The target was an HNH nuclease domain-containing protein, or possibly one domain of it. The site addressed by the binder, a nanobody, took in the end of a helix, the loop after it, a neighboring strand and part of the N-terminal helix. All structures and binding effects described here came from model predictions and are not experimental findings.

Target sequence: MASTEEDVAYFKRLFRYEGGTLIRKVTTSSRALAGDSVGCENNAGYLQVSVKSKPLYVHRIIWEMHNGPIPEGMEIDHINQVRTDNRIENLRLVSHQGNLKKPIDEQWQY

Starting nanobody: QVQLQESGGGLVQAGGSLRLSCAASGNILSINRMGWYRQAPGKERELVASILYAGDTKYADSVKGRFTISRDNAKNTVYLQMNSLKPEDTAVYYCAAEAYVLPSSGGNYAELRTYWGQGTQVTVSS

Computed backbone of the complex, before any changes:
């Protein structure tokens, strides 16, 4: 689900970036206190946080706070393939279409 | 494929003001950083000011308090408001942008590339 410029502005009000982590700037509930680090690991090994009752990926929020809304058809990938290493320098913008074009035989050549 | 269009340079008396603008166009996915560099005759090019998408700014010490950088993310445009200009601000001012682009070779990863404008002359007379 694509973020808007308003969504990114809201993220910057909620969070500050610190060395691959997000830190809450404001208290939004008894379980979401200012000063808390952000994110719980999901089944696929990514960190997630609930924002306005929607589960969002921490690495996507980090990238968008630095670069603006993720463009349509693009995804954010971890360069070192460590899904919890969300330092901005470990995140890259990748084409969604390119990931779907590779046949199984080409995958074996990596 | 990415072009930077600068405007707003010219001749001004000391103590005066100028506002530079620079718009980025082309196959741009997003712009991480925009900024201004300047080069006076016989000197190396130096950073004047830069601004990240999130609004974080950096200024050369020689311009702090006099120059203000801002950007309009929707227009991919950066501005430099130059107040209290001094003869030592005389230089060619270059717009720069770090932008994500897709390579024309069909690669799957966006590349972060730096682009430069052709420069605009700012001359401050005493």
């Amino acid at each position: 689900m694509a973020s808007t410029e308003e969504d990114v502005a809201y993220f910057k009000r909620l969070f500050r970036y610190e060395g691959g982590t997000l830190i809450r700037k404001v208290t939004t509930s008894s379980r979401a206190l200012a000063g808390d680090s952000v994110g719980c690991e999901n089944n696929a090994g990514y960190l997630q946080v609930s924002v306005k009752s929607k589960p969002l990926y921490v690495h996507r929020i980090i990238w968008e706070m630095h670069n603006g809304p993720i463009p349509e058809g693009m995804e954010i990938d971890h360069i070192n393939q460590v899904r919890t290493d969300n330092r901005i320098e470990n995140l890259r913008l990748v084409s969604h279409q390119g990931n779907l074009k590779k046949p199984i035989d080409e995958q074996w050549q990596y | 494929q990415v072009q930077l269009q600068e405007s707003g340079g010219g001749l001004v008396q000391a103590g005066g003001s100028l506002r530079l603008s620079c718009a980025a166009s082309g196959n741009i996915l997003s712009i991480n950083r925009m900024g201004w560099y300047r080069q006076a005759p016989g000197k190396e090019r130096e950073l004047v000011a830069s601004i990240l998408y999130a609004g974080d700014t950096k200024y050369a010490d020689s311009v702090k308090g006099r120059f203000t950088i801002s950007r309009d993310n929707a227009k991919n445009t950066v501005y430099l408001q130059m107040n209290s200009l001094k003869p030592e601000d005389t230089a060619v001012y270059y717009c720069a942008a770090e932008a994500y682009v897709l390579p024309s070779s069909g690669g799957n990863y966006a590349e972060l590339r730096t682009y430069w404008g052709q420069g605009t002359q700012v001359t401050v007379s005493s």

Residues are numbered sequentially along each chain, not by an antibody scheme, and all mutations were in the binder. In the starting design, the first lead, binder Y53 in CDR2 lay against target H66, N67 and G68 and hydrogen-bonded to target E5. L29 in CDR1 touched target L93. In CDR3, Y100 covered target W63, N67 and L93, while N108, Y109 and A110 ran along the target strand from R92 to S95.

For the first candidate, Y53H, the predicted verdict on binding was unfavorable. The variant could not be placed on the target with confidence. Histidine is aromatic but smaller and more polar than tyrosine, and probably covered target H66, N67 and G68 less well.

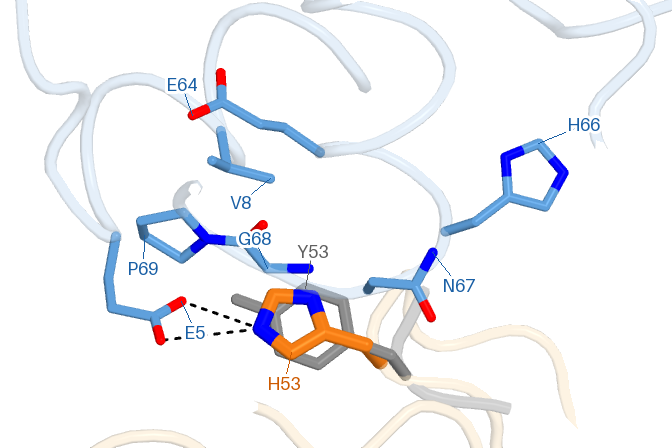
Binder Y53H beside target E5 and H66 to P69, with the old side chain gray, the new one orange and target residues blue. Throughout, dashed lines are the polar contacts of just the one model drawn; the text counts only contacts that most of the models share.

N32D in CDR1, together with Y53D, disfavored binding in the model. No reliable pose emerged. Binder N32 had only grazed target H66 and N67, so losing the tyrosine ring seemed the likelier cause, although the two new negative charges were not tested separately.

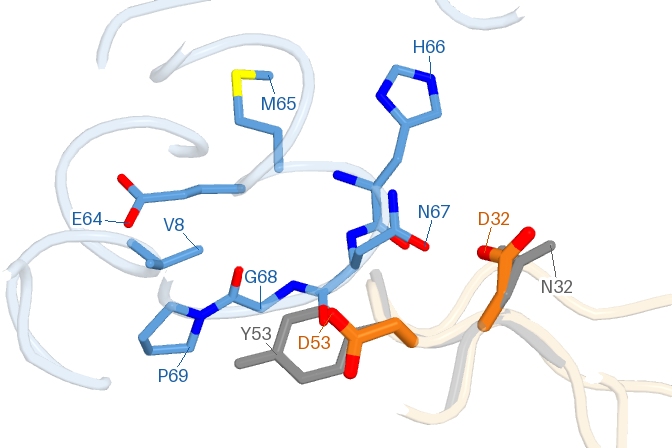
Binder Y53D and N32D, laid onto the lead's pose, near target H66, N67 and G68.

The A110G variant was predicted to bind less tightly than the current lead. The alanine had made a main-chain hydrogen bond with target L93 and rested against that residue; the variant's position was uncertain. Glycine can form the same bond, so the missing methyl group or a floppier CDR3 may have been responsible.

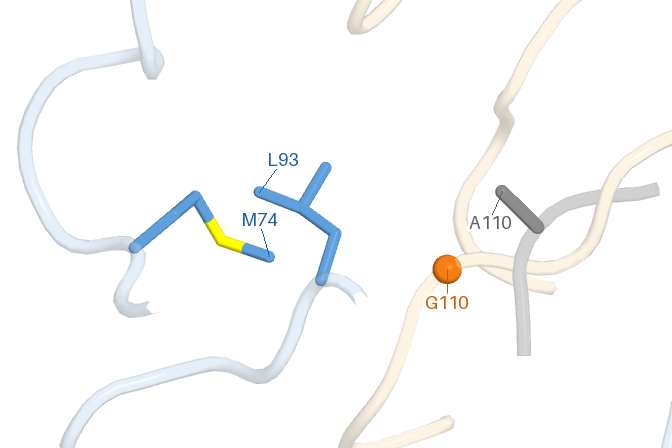
Binder A110G with target M74 and L93.

With Y53T, binding was expected to be compromised. The model found no convincing complex. Threonine retains a hydroxyl, but its short, branched side chain presumably could not replace a broad ring across the end of the target helix.

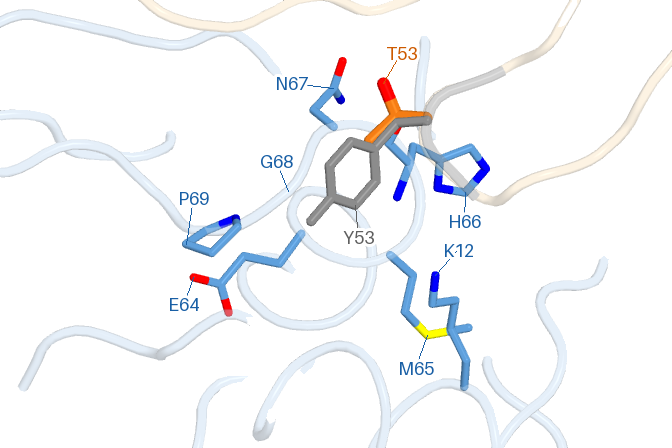
Binder Y53T, superposed on the lead's pose, by target K12 and H66 to P69.

The computed verdict on L29N with N32D, both in CDR1, was unfavorable. No dependable structure was obtained. A polar amide would be a poorer partner than leucine for hydrophobic target L93, but the aspartate near target H66 and N67 could also have contributed.

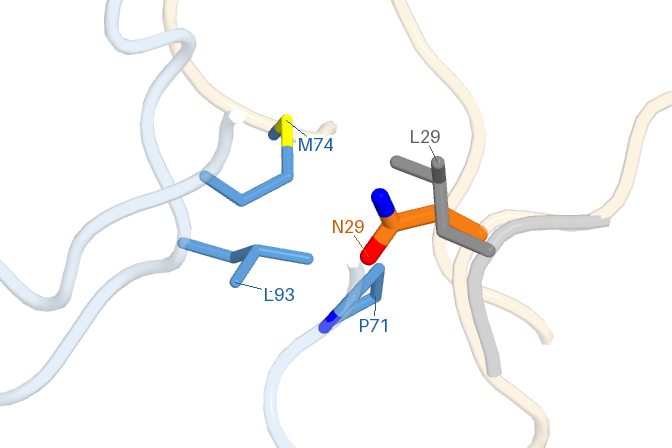
Binder L29N, laid onto the lead's pose, with target P71, M74 and L93.

Y100V in CDR3 was predicted to disfavor binding. The tyrosine had spanned target W63, N67 and L93, linking the helix and strand sides of the site. Valine is hydrophobic but was probably too short for that role, and the variant had no well-defined pose.

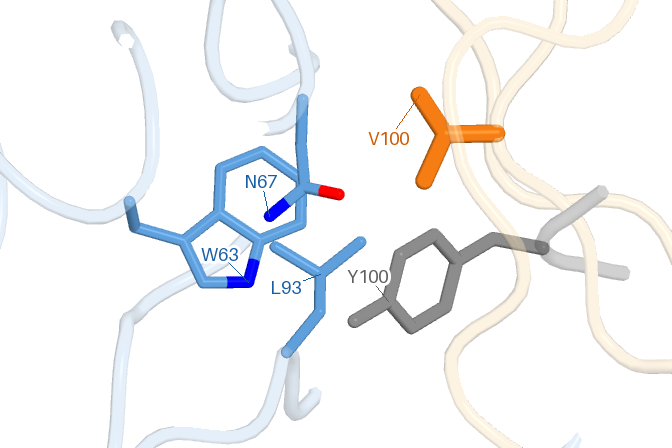
Binder Y100V facing target W63, N67 and L93.

The candidate combining S30N, Y53R and Y100R bound less tightly in the model than the current lead. Its placement was unresolved. Binder S30 had scarcely reached target W63 and N67, whereas both tyrosines had been well engaged. Exchanging their rings for flexible, charged chains was a plausible cause, though the effects could not be separated.

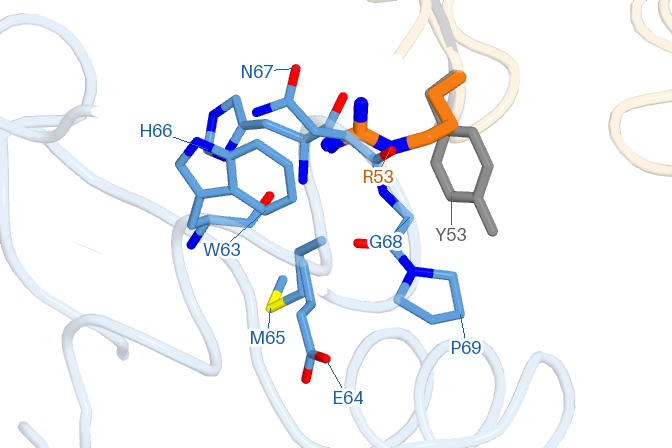
Binder Y53R, overlaid on the lead's pose, alongside target W63 to P69.

With L29I and Y53L, the prediction was for impaired binding. Both new side chains were hydrophobic, yet no trustworthy pose resulted. Altered branching next to target L93, the loss of a flat ring over target H66 to G68, or both may have spoiled the fit.

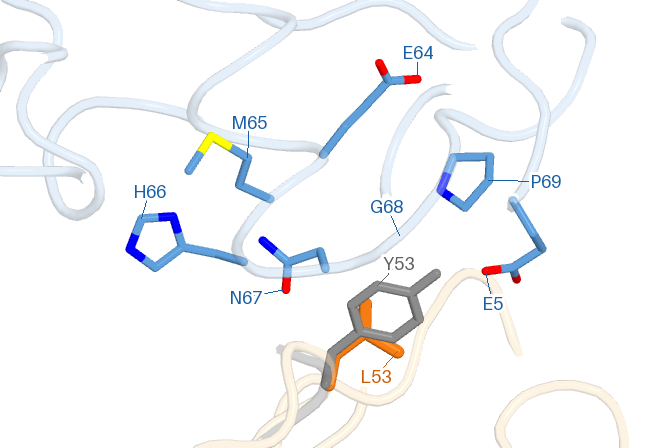
Binder Y53L, laid onto the lead's pose, near target E5 and H66 to P69.

For Y53D, Y100E and A110M together, the modelled verdict was unfavorable. The complex was too uncertain to read. Carboxylates replaced both rings around target N67, where they would be costly to bury, and a long methionine replaced the alanine against target L93. Any of these could have hurt.

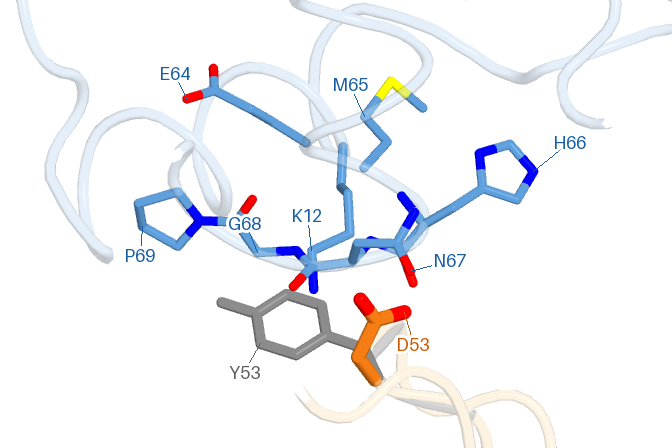
Binder Y53D, superposed on the lead's pose, with target K12 and H66 to P69.

Y53L alone disfavored predicted binding. Again there was no reliable pose, so the leucine was harmful without L29I. Taken with histidine and threonine, this suggested that the target surface at H66 to G68 suited a large, flat ring, and that hydrophobicity was not enough.

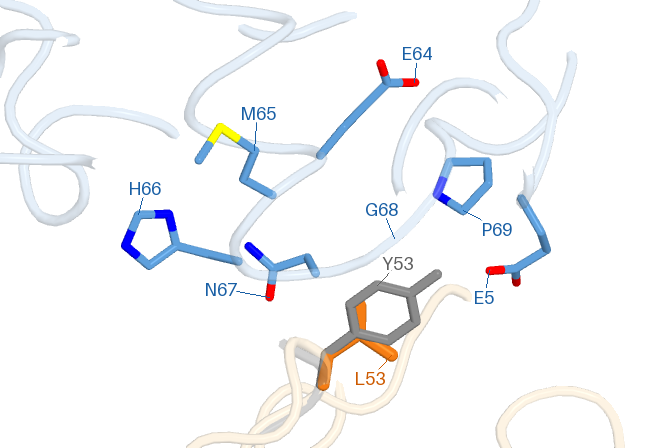
Binder Y53L, overlaid on the lead's pose, beside target E5, H66, N67 and G68.

The variant carrying Y53I, N108G and Y109N was computed to bind less tightly than the current lead. Binder N108 had paired its backbone with target S95 and touched G98, while binder Y109 had lain on target R92 and V94, hydrogen-bonding to the arginine. The variant could not be placed reliably, perhaps because it gave up aromatic surface on both sides of the site.

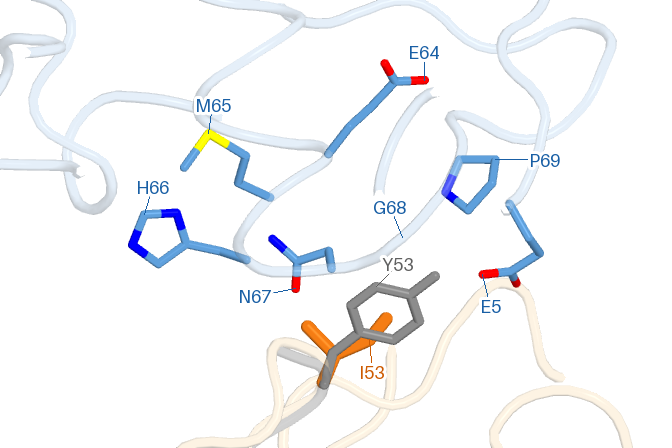
Binder Y53I, laid onto the lead's pose, by target E5 and H66 to P69.

With L29K, S30T and Y109F, binding was expected to suffer. No clear binding mode emerged. Phenylalanine removed the hydroxyl near target R92, lysine brought charge to the position facing target L93, and threonine added bulk near target W63 and N67. Their individual contributions remained unknown.

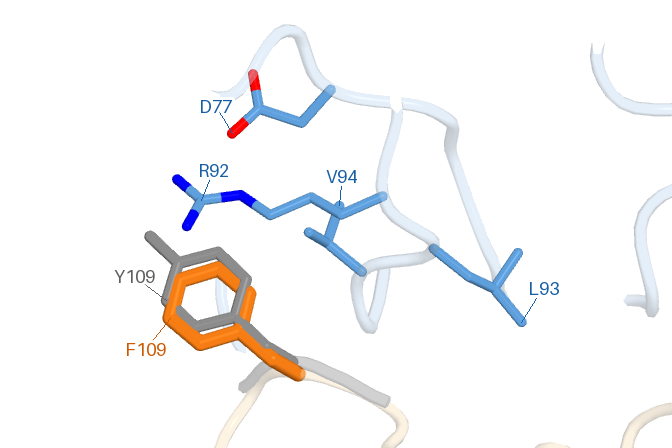
Binder Y109F with target D77, R92, L93 and V94.

For N32R, the predicted verdict was strongly favorable. Where asparagine had only brushed target H66 and N67, arginine settled against both, reached target I88 and hydrogen-bonded to N67. Its length and terminal hydrogen-bond donors apparently let it bridge a gap at the helix end. The nanobody shifted, and binder Y109 lost its hydrogen bond to target R92. This candidate became the current lead.

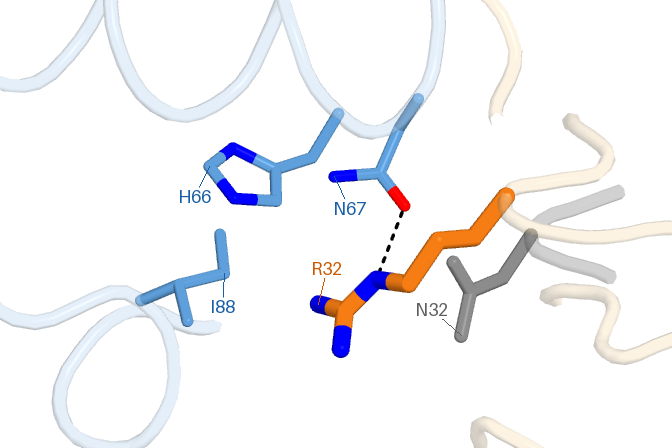
Binder N32R with target H66, N67 and I88.

Y100F and A110G, added to that lead, disfavored binding in the model. Phenylalanine still contacted target W63, N67 and L93 but lacked the hydrogen bond that Y100 made to W63 in the lead. Glycine kept the backbone bond to target L93 but no longer packed against it, and the pose moved. The missing hydroxyl, the missing methyl or both could have explained the decline.

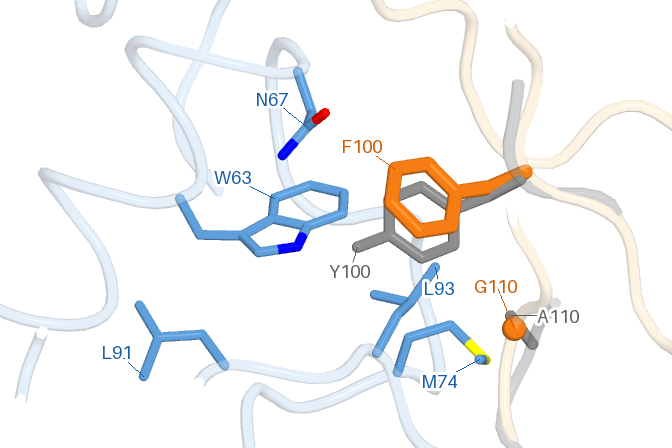
Binder Y100F and A110G among target W63, N67, M74 and L93.

The variant with L52M and G55P in CDR2 was predicted to bind more tightly than the current lead. Neither original residue had contacted the target consistently. Methionine just reached target H66, proline made no lasting contact, and binder Y53 lost its hydrogen bond to target E5. The contacts did not explain the gain. Both mutations were carried forward with N32R.

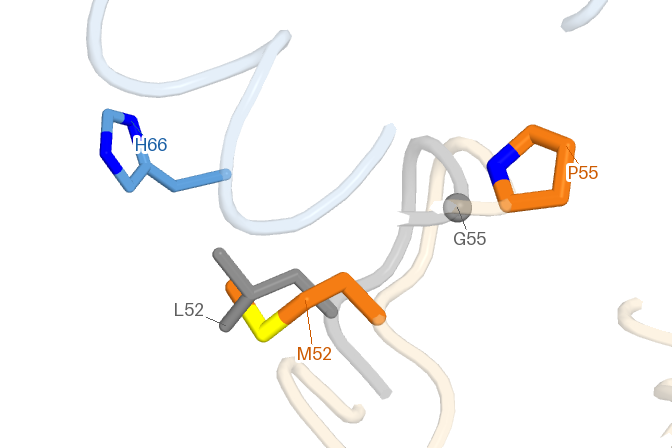
Binder L52M and G55P with target H66.

With R32I, binding was expected to be severely compromised. Isoleucine still touched target N67 but lost the arginine's hydrogen bond to it and the contact with target I88. The bond from binder Y100 to target W63 also disappeared. A short, nonpolar side chain seemed unable to supply the reach and polar tip of arginine, which was retained.

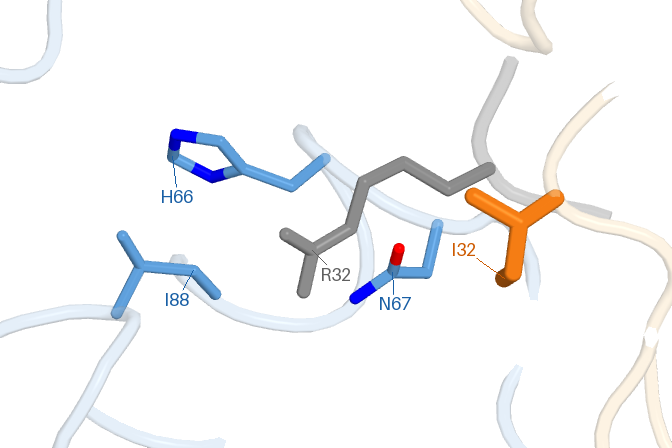
Binder R32I with target H66, N67 and I88.

For S30I, P55G and N108Y together, the computed verdict was favorable. Binder S30 had by then formed a hydrogen bond to the backbone of target N67. Isoleucine traded this for contact with target G68, P69 and P71, whose proline rings offer a nonpolar surface. Y108 kept the asparagine's backbone bond to target S95 and its contact with G98, while position 55, restored to glycine, still had no consistent contact.

Elsewhere, binder L29 moved from target L93 to M74, binder Y53 came against target E5, and framework N73 gained a hydrogen bond to that glutamate. Binder R32 lost its hydrogen bond to target N67 and its contact with I88, so neither appeared indispensable. The new loop packing was a plausible source of the gain, but no mutation was isolated. This candidate became the current lead.

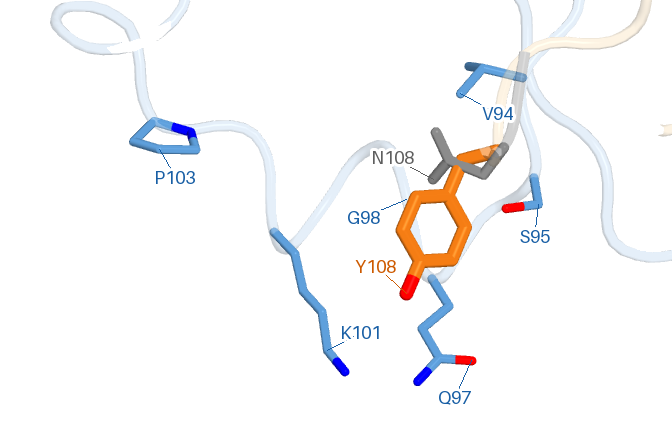
Binder N108Y near target S95, Q97, G98 and K101.

I30F with A110M strongly disfavored predicted binding. The model gave no credible pose. Both mutations enlarged residues already in contact, I30 with the target's proline-containing loop and A110 with target L93, so crowding at either place was a reasonable inference.

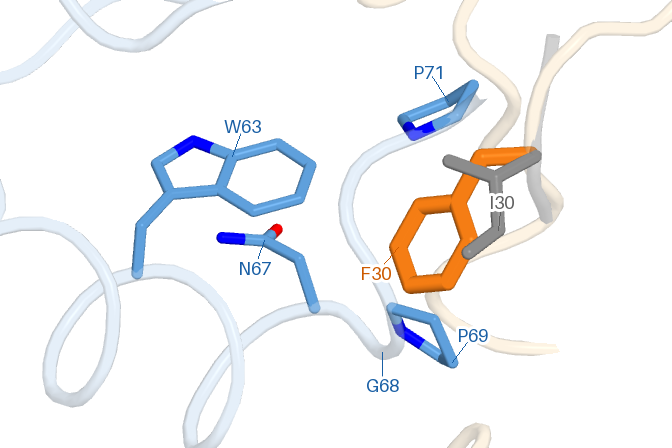
Binder I30F, laid onto the lead's pose, beside target G68, P69 and P71.

The variant with Y53K, Y108K and A110S was modelled as binding far less tightly than the current lead. Its position could not be established. Lysines replaced the tyrosine lying on target E5 and N67 to P69 and the one by target G98, while serine put a hydroxyl next to target L93. Lost aromatic and nonpolar contact was a likely cause, though no single mutation could be blamed.

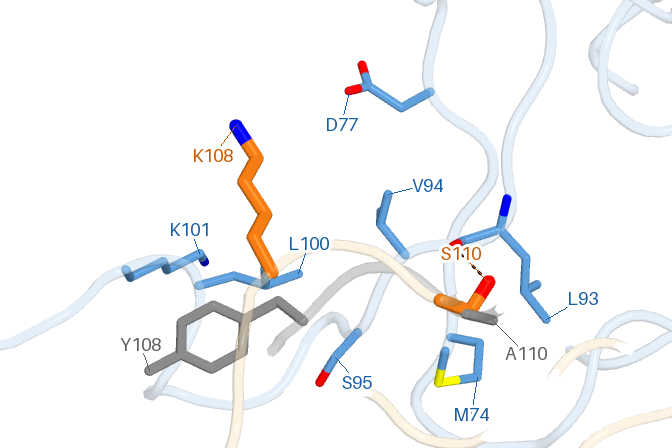
Binder Y108K and A110S near target M74, L93, S95 and K101.

The best design overall was the lead produced by S30I, P55G and N108Y. It differed from the start by S30I, N32R, L52M and N108Y and was predicted to bind far better. Its confidently modelled interface also included binder A54 against target K12 and a salt bridge from binder D56 to the same lysine.

Final nanobody: QVQLQESGGGLVQAGGSLRLSCAASGNILIIRRMGWYRQAPGKERELVASIMYAGDTKYADSVKGRFTISRDNAKNTVYLQMNSLKPEDTAVYYCAAEAYVLPSSGGYYAELRTYWGQGTQVTVSS

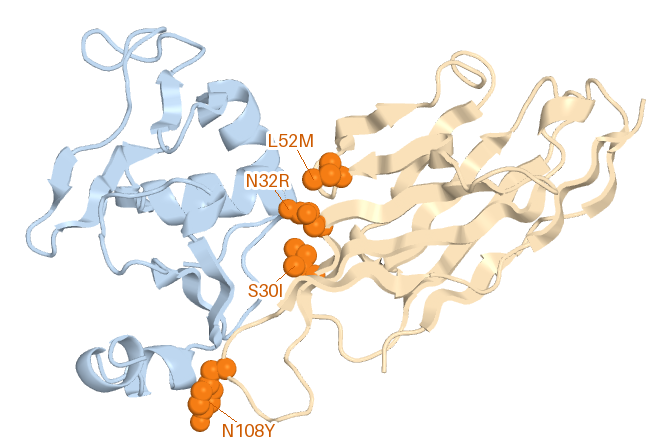
The whole final complex, with the target pale blue, the binder pale orange and side chains that differ from the start as orange spheres.

Against this target, the predictions favored a binder that surrounded the helix end at target N67 and paired its CDR3 backbone with target L93 and S95. Tyrosines at binder positions 53 and 100 supplied broad rings around N67, and arginine at 32 was the only gain traced to a single mutation. Along the strand, the preferred binder residues were a small alanine at 110 and tyrosine at 109, while 108 kept its backbone bond as either asparagine or tyrosine. Medium-sized aliphatic residues at binder 29 and 30 appeared to suit target M74 and the nearby prolines. The evidence for 29, 30, 52, 108 and 109 came only from combined mutations.

The predictions argued against smaller side chains at binder 53 or 100, isoleucine at 32 and glycine at 110. With less certainty, they also argued against charges in place of the interface tyrosines, polar residues at 29, and bulkier residues than isoleucine at 30 or alanine at 110.